# Reading the interface between a minibinder and an ECA1-like protein

A phenylalanine on one of the target's loops is the landmark of this site, lying next to a helical surface rich in alanine and isoleucine. The target is an ECA1-like gametogenesis related family protein from Brassicaceae, and the binder is a helical miniprotein of 90 residues. All structures and effects here are computational predictions, unconfirmed by experiment.

Target sequence: MKMQQTKVMFFLLALISTLMFQPSEARNTNLCETTAIEKEPGCFDALRLAAGDADFRWLNRDCCRAVRTLNDTCLLLIYPGRAYPIRIFKSICIGKFPPLRH

Starting binder: SLEELKRIIKDIILAMFALLDLKGDEEKAAVFDKVVDLFDRLKKAGSPEELLEILDDAEKLFKEYGDPKYEEKFLRAVDAAREMVREEMQ

In silico complex, binder last:
Amino acid sequence: MKMQQTKVMFFLLALISTLMFQPSEARNTNLCETTAIEKEPGCFDALRLAAGDADFRWLNRDCCRAVRTLNDTCLLLIYPGRAYPIRIFKSICIGKFPPLRH
Amino acid sequence: SLEELKRIIKDIILAMFALLDLKGDEEKAAVFDKVVDLFDRLKKAGSPEELLEILDDAEKLFKEYGDPKYEEKFLRAVDAAREMVREEMQ
Repeated sequence: MKMQQTKVMFFLLALISTLMFQPSEARNTNLCETTAIEKEPGCFDALRLAAGDADFRWLNRDCCRAVRTLNDTCLLLIYPGRAYPIRIFKSICIGKFPPLRH
Repeated sequence: SLEELKRIIKDIILAMFALLDLKGDEEKAAVFDKVVDLFDRLKKAGSPEELLEILDDAEKLFKEYGDPKYEEKFLRAVDAAREMVREEMQ
């Protein structure tokens, strides 16, 4: 294993894991309550595609409305062992569906 | 490999969303379009040179809209990704 690759992986993991992908052993923030997301058909799968593939096509207004109800500082467990700051998904949802008079 | 680099860069750009300091919803919508463009270019990228261009544009976007508190940490991650991309070019 090259020393250069190890250094690069360390900096990337330190930044991304602290800000996006909390290790399951550290508990300085709460995992998101998922009830609102689970009630919306396809919403969890849409969030998985957004995080995994940067594919935002399946996020709809109802899913994003559910995402907006979640605590701003929680981490959403999208995959086993990988939690994402909810702020990522809130930002995507606001970008895709800017607040409008309904 | 190129696919591995794309996954790393995707995560860096996703982290950018959490680290932006946007002043209003119109600004958030405008920046969303730019970020979607970065992801589209990333998916279509076929060369390390294209990955460097995407990283450069992500850095510019973060300097313009990013939370200053995280700028140094974000730029270190971008520089680390650049080094990995440059190794792929050799």

That landmark is target Phe56, which the binder's helix 2 meets with Phe32, Val36 and Phe39. From binder helix 1, Lys10 hydrogen bonds to the backbone of target Ala51 and Gly52, while Leu14 and Phe17 lie against the neighbouring surface. Binder helix 4 runs along the target's N-terminal helix. Each mutant is built on and compared with the working design, meaning the best variant up to that point.

## Lys28Tyr

Binder Lys28, in helix 2, rests against target Ile94. With tyrosine in its place, predicted binding is improved, and this mutant becomes the working design.

The tyrosine keeps the Ile94 contact and also reaches target Ser91. Nearby, binder Phe17 gains a backbone hydrogen bond to that serine, while binder Ala29 loses its contact with target Pro98. A broad ring probably covers this stretch of helix better than a flexible, charged chain.

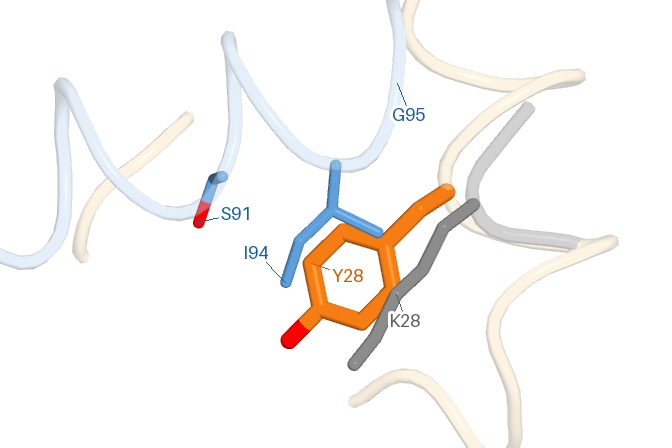
Lys28Tyr beside target Ser91, Ile94 and Gly95, with the old side chain in gray, the new one in orange and target residues in blue. Throughout, dashed lines are the polar contacts of just the one model drawn; the text counts only contacts that most of the models share.

## Leu14Lys

This mutation puts lysine in place of binder Leu14, a helix 1 residue touching target Ala51 and Ile88. Predicted affinity falls sharply, so leucine stays.

The mutant has no reliable modelled pose from which to read new contacts. A likely cause is the cost of stripping water from a charged amine to set it against nonpolar side chains.

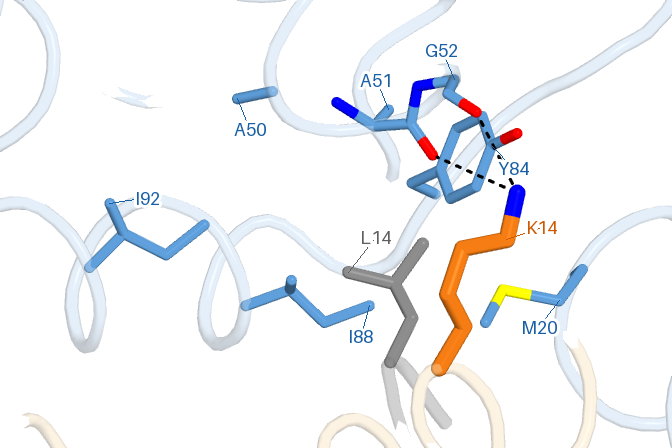
Leu14Lys among target residues including Ala51, Tyr84, Ile88 and Ile92.

## Asp11Glu

Binder Asp11, in helix 1, forms a salt bridge with target Arg82. Lengthening it to glutamate is predicted to stabilize the complex, and the mutation is carried forward.

The glutamate keeps the salt bridge, hydrogen bonds to target Tyr84 and touches both that ring and target Leu13. The extra methylene seems to let the same charge reach more partners. Elsewhere, binder Lys43 gains a hydrogen bond to the backbone of target Asp53, while binder Glu4 and Glu87 lose contacts near the target's N terminus.

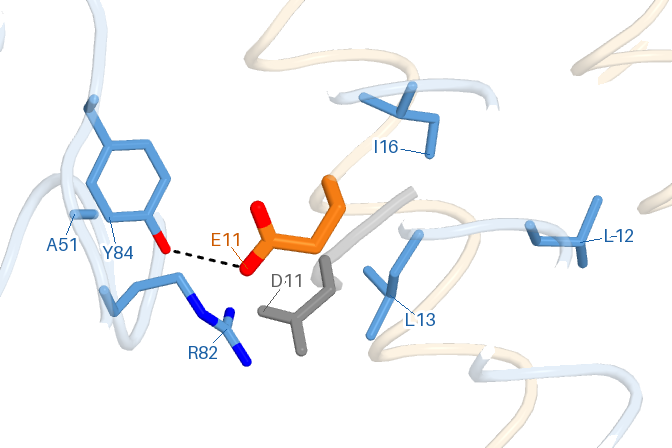
Asp11Glu with target residues including Leu13, Arg82 and Tyr84.

## Phe17Ile, Tyr28Pro and Lys73Gln

Binder Phe17 lies against target Ile88, Ser91 and Ile92, and binder Tyr28 against target Ser91 and Ile94. In helix 4, binder Lys73 touches target Leu19. When they become isoleucine, proline and glutamine respectively, the modelled interaction gets weaker, and none is kept.

Ile17 no longer reaches target Ile88, Pro28 trades target Ser91 for Pro98, and Gln73 moves to target Leu15. Losing the aromatic rings may leave the surface less well covered, and proline may strain helix 2, but these effects cannot be separated.

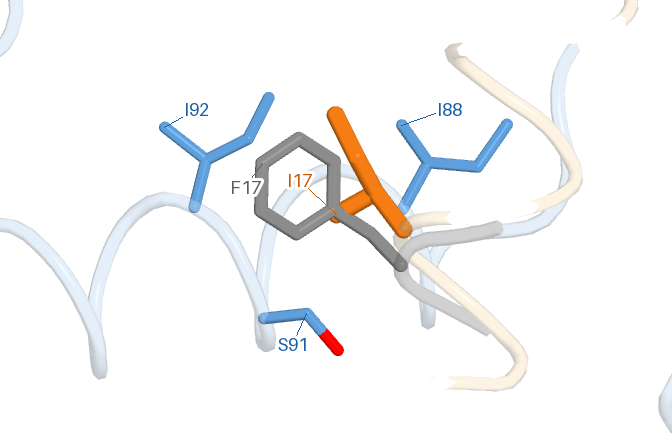
Phe17Ile near target Ile88, Ser91 and Ile92, with the old binder laid onto the new pose.

## Asp25Pro, Ala29Arg and Lys73Thr

At the start of helix 2, binder Asp25 touches target Ile94 and Pro99, while binder Ala29 only grazes target Gly95 and Pro98. Binder Lys73 sits on target Leu19. Predicted affinity rises with proline, arginine and threonine at these positions, and all three join the working design.

Pro25 meets target Pro99 and Arg101, and Thr73 meets target Leu15. Arg29 hydrogen bonds to the backbone of target Gly95 and Lys96, although binder Lys43 loses its own hydrogen bonds to the target backbone. Arginine suits the free carbonyls at the end of a helix, and proline is comfortable in a helix's first turn. Either could contribute, but no single mutation can take the credit.

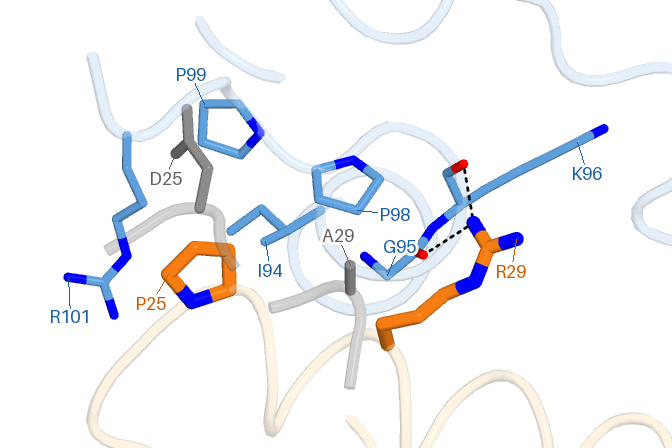
Asp25Pro and Ala29Arg facing target residues including Gly95, Lys96, Pro98, Pro99 and Arg101.

## Leu5Ile and Gly24Tyr

Binder Leu5, in helix 1, has no consistent contact with the target, and binder Gly24, in a loop, just brushes target Arg101. With isoleucine and tyrosine there, the modelled interaction gets stronger, so both are retained.

Neither new side chain settles against the target, and the contacts do not explain the gain.

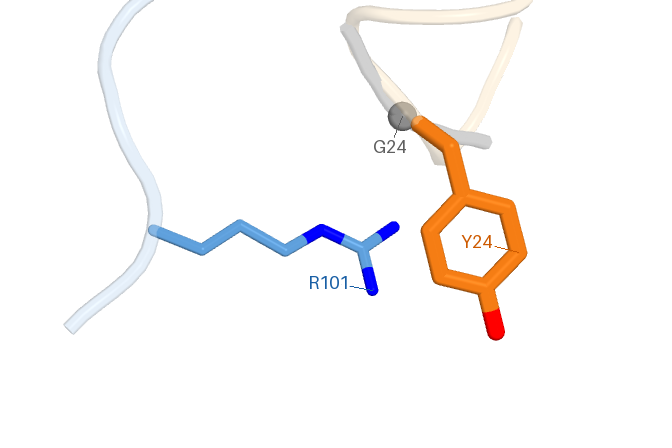
Gly24Tyr shown with target Arg101.

## Arg76Leu and Glu87Ala

In binder helix 4, Arg76 leans on target Phe11 and Glu87 skims target Gln4. Replacing them with leucine and alanine leaves predicted binding essentially unchanged, and the pair is not adopted.

Leu76 still touches the phenylalanine, while Ala87 has no lasting partner. Neither charge appears important, and the arginine may serve mainly as a surface for the target's ring to rest on.

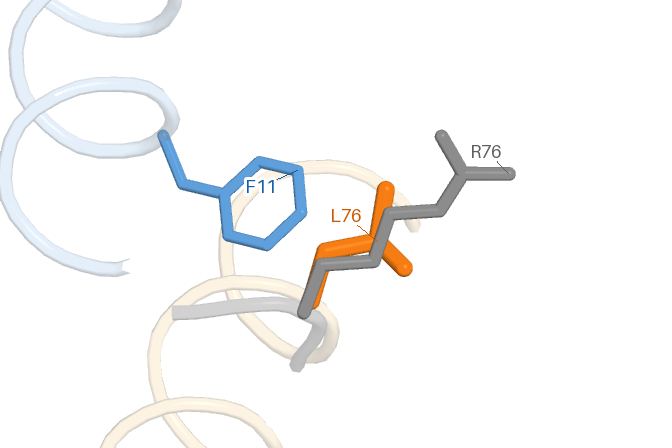
Arg76Leu next to target Phe11.

## Tyr28Leu

Binder Tyr28, which covers target Ser91 and Ile94, becomes leucine. Predicted affinity decreases, and the working design keeps its tyrosine.

Leucine touches the same residues, but binder Pro25 loses contact with target Pro98. Since tyrosine outranks both lysine and leucine here, its size or flat shape probably matters more than hydrophobicity alone.

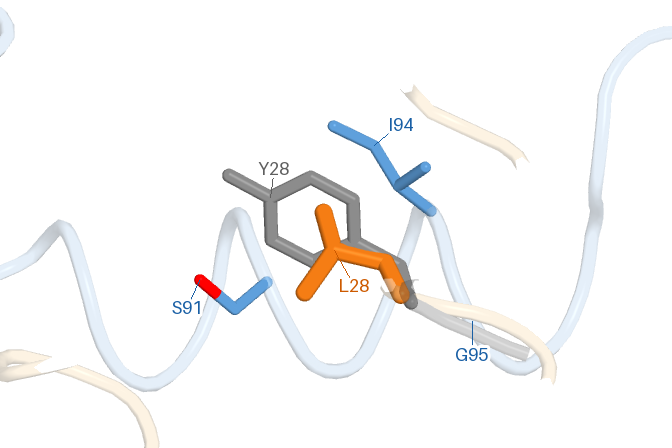
Tyr28Leu alongside target Ser91, Ile94 and Gly95.

## Met84Ala

In the working design, binder Met84 reaches from helix 4 to target Gln4 and Gln5. Trimming it to alanine leaves predicted affinity about level, so methionine remains.

Ala84 makes only glancing contact with target Val8, while binder Ala80 and Glu87 pick up target Phe11 and Gln4, respectively. Those contacts may compensate, or the methionine may contribute little in the first place.

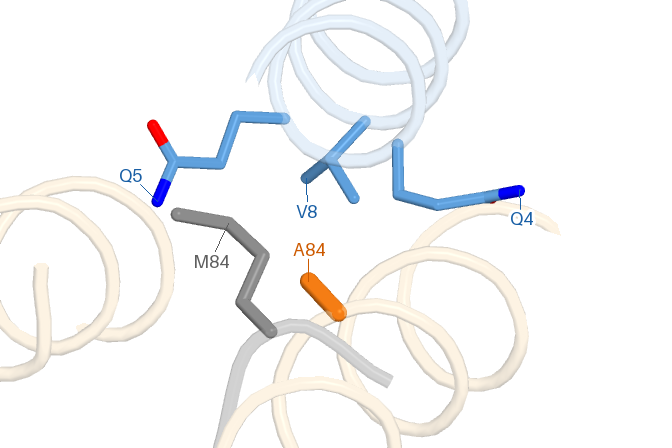
Met84Ala with target Gln4, Gln5 and Val8.

## Leu14His

Binder Leu14 now nestles among target Ala51, Phe56, Tyr84 and Ile88. Histidine at this position is predicted to destabilize the complex severely and is not carried forward.

As with lysine, no trustworthy pose emerges. Histidine is often neutral, so the difficulty may go beyond charge: its ring nitrogens need hydrogen bonding partners that this largely nonpolar pocket is unlikely to supply.

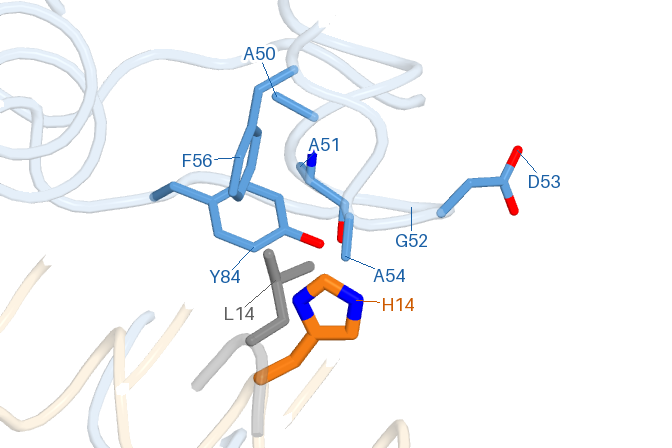
Leu14His amid target residues including Ala51, Ala54, Phe56 and Tyr84.

## Ile8Leu and Phe17Ser

In binder helix 1, Ile8 touches target Gln5 and Val8, and Phe17 spans target Phe56, Ile88, Ser91 and Ile92. With leucine and serine substituted, predicted binding is greatly reduced. Both mutations are dropped.

Leu8 still meets target Val8. Ser17 preserves the backbone hydrogen bond to target Ser91 but none of the ring's packing, and binder Leu14 loses target Phe56 and Tyr84. The missing ring is the likelier cause, although this mutant does not isolate it.

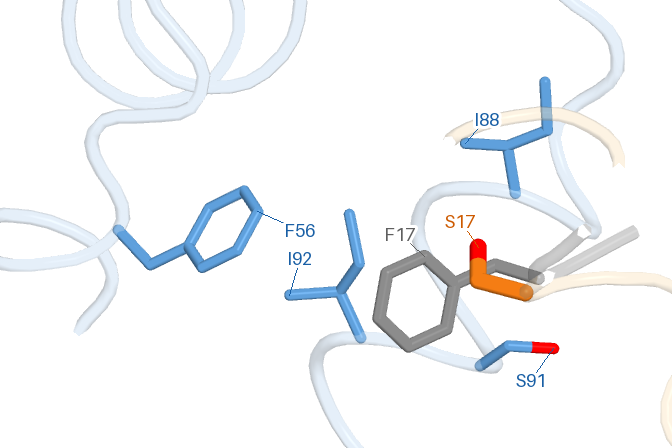
Phe17Ser opposite target Phe56, Ile88, Ser91 and Ile92.

## Arg76Pro

Here proline replaces binder Arg76, the helix 4 neighbour of target Phe11. The modelled interaction is about as strong as before, and arginine stays.

Proline touches the same ring, as leucine does, suggesting an undemanding contact. Proline often disrupts a helix, however, and a neutral prediction for binding says little about the stability of the binder's fold.

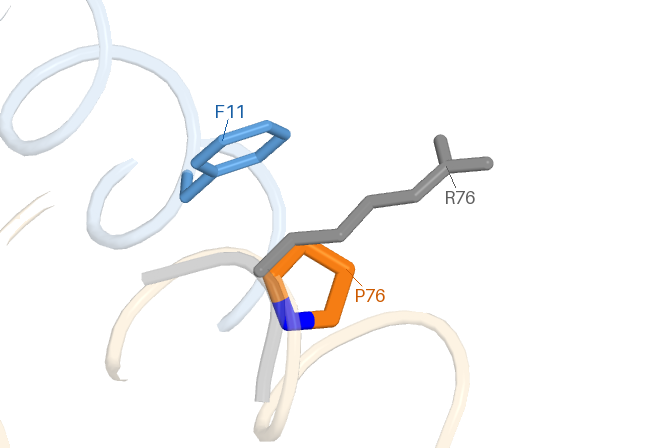
Arg76Pro beside target Phe11.

## Tyr70Phe

Binder Tyr70, in helix 4, sits against target Thr18 and Leu19. Removing its hydroxyl makes no appreciable difference to predicted affinity, so the working design stands.

Phe70 contacts target Leu15 and Leu19. Either ring can apparently cover this leucine patch, with little help from the hydroxyl.

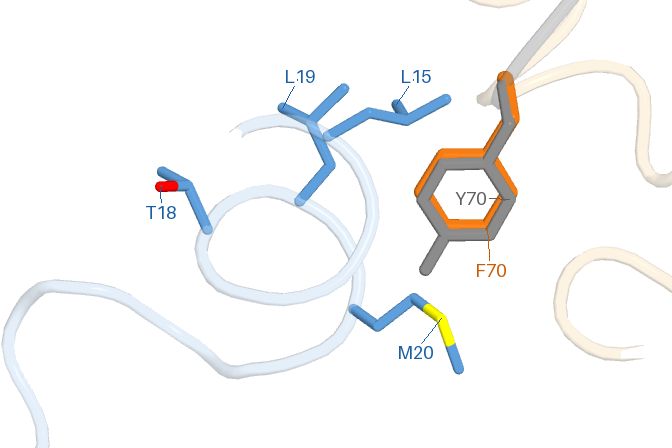
Tyr70Phe near target Leu15, Thr18, Leu19 and Met20.

## Leu14Phe, Phe17Trp and Ala81Arg

Binder Leu14 and Phe17 share target Phe56 and Ile88 among their partners, while binder Ala81, in helix 4, scarcely reaches target Val8. Enlarging them to phenylalanine, tryptophan and arginine makes the modelled interaction much weaker, and the mutant is set aside.

The binder shifts on the target. Phe14 loses target Tyr84 and Ile88, Trp17 loses target Ser91, and Arg81 finds no stable partner. The hydrogen bonds from binder Lys10 to target Ala51 and from binder Glu11 to target Tyr84 also disappear. Overfilling the pocket is a plausible explanation, though the arginine could share the blame.

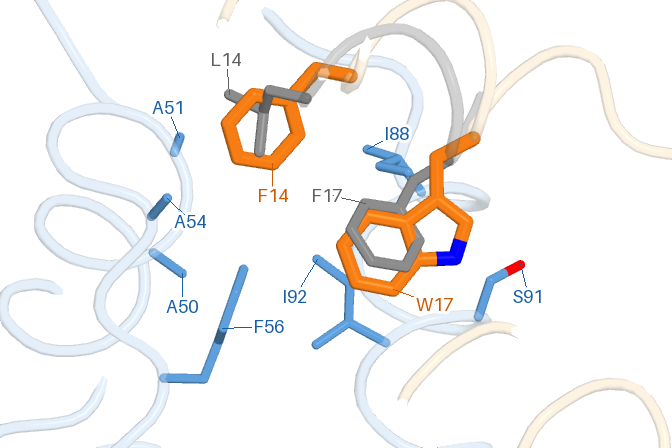
Leu14Phe and Phe17Trp with target residues including Ala51, Phe56, Ile88 and Ile92.

## Pro25Asp, Arg29Ala and Phe39Leu

Along binder helix 2, Pro25 touches target Pro98 and Pro99, Arg29 bonds to the backbone of target Gly95 and Lys96, and Phe39 meets target Ala54 and Phe56. The first two revert to their starting residues and the third becomes leucine. Predicted binding is reduced, so the working design is left alone.

Asp25 and Ala29 make no sustained target contact, whereas Leu39 keeps the phenylalanine's partners. Binder Leu14 and Phe32 also lose some packing. This fits a useful role for Pro25 and Arg29, but a cost from Phe39Leu cannot be excluded.

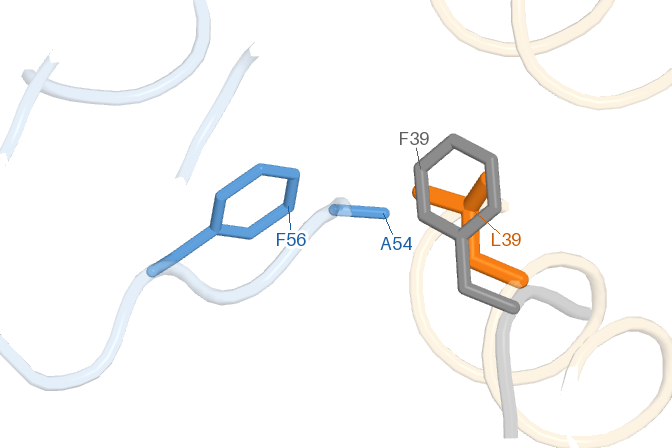
Phe39Leu next to target Ala54 and Phe56.

## Ile8Ser

Binder Ile8, in contact with target Gln5 and Val8, becomes serine. Predicted affinity holds roughly steady, and isoleucine is kept.

Serine only brushes those residues, while binder Ile5 and Met84 gain contact with target Met1. Such tolerance strengthens the inference that Phe17Ser drives the large loss seen when it is paired with Ile8Leu.

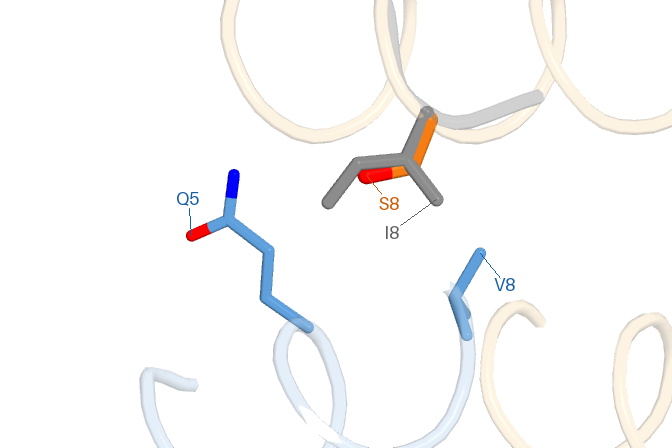
Ile8Ser facing target Gln5 and Val8.

## What this target wants from a binder

The best design of the series carries Leu5Ile, Asp11Glu, Gly24Tyr, Asp25Pro, Lys28Tyr, Ala29Arg and Lys73Thr. Its predicted binding is greatly improved over the start, and its interface is modelled with confidence.

Final binder: SLEEIKRIIKEIILAMFALLDLKYPEEYRAVFDKVVDLFDRLKKAGSPEELLEILDDAEKLFKEYGDPKYEETFLRAVDAAREMVREEMQ

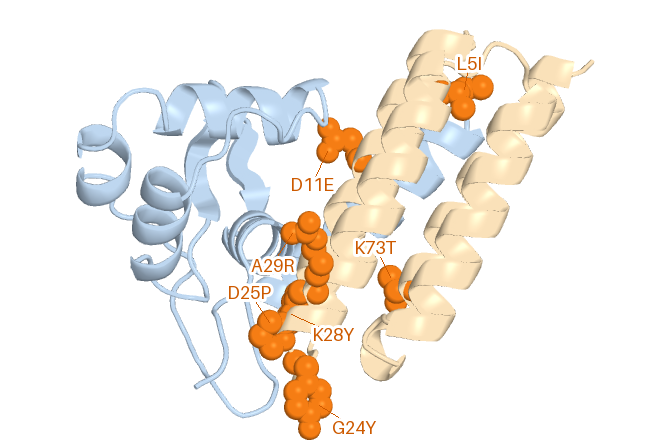
The whole final complex, with the target in pale blue, the binder in pale orange and side chains that differ from the start as orange spheres.

The predictions favor a closely fitted nonpolar centre, with binder Leu14 and Phe17 against target Phe56 and Ile88, flanked by binder Phe32, Val36 and Phe39. Around it, they favor a glutamate at binder position 11, long enough to engage both target Arg82 and Tyr84, and a tyrosine at position 28 over target Ser91 and Ile94. Binder Pro25, Arg29 and Thr73 are favored as a group, with the arginine bonding to the target backbone. Binder Ile5 and Tyr24 are favored as a pair, for unclear reasons.

Binder positions 8, 70, 76, 84 and 87 look more forgiving, at least for the substitutions tried. The changes to avoid are at the centre: predicted affinity falls furthest in mutants that put a charged or polar residue at position 14, shrink position 17 to serine, or enlarge both positions together.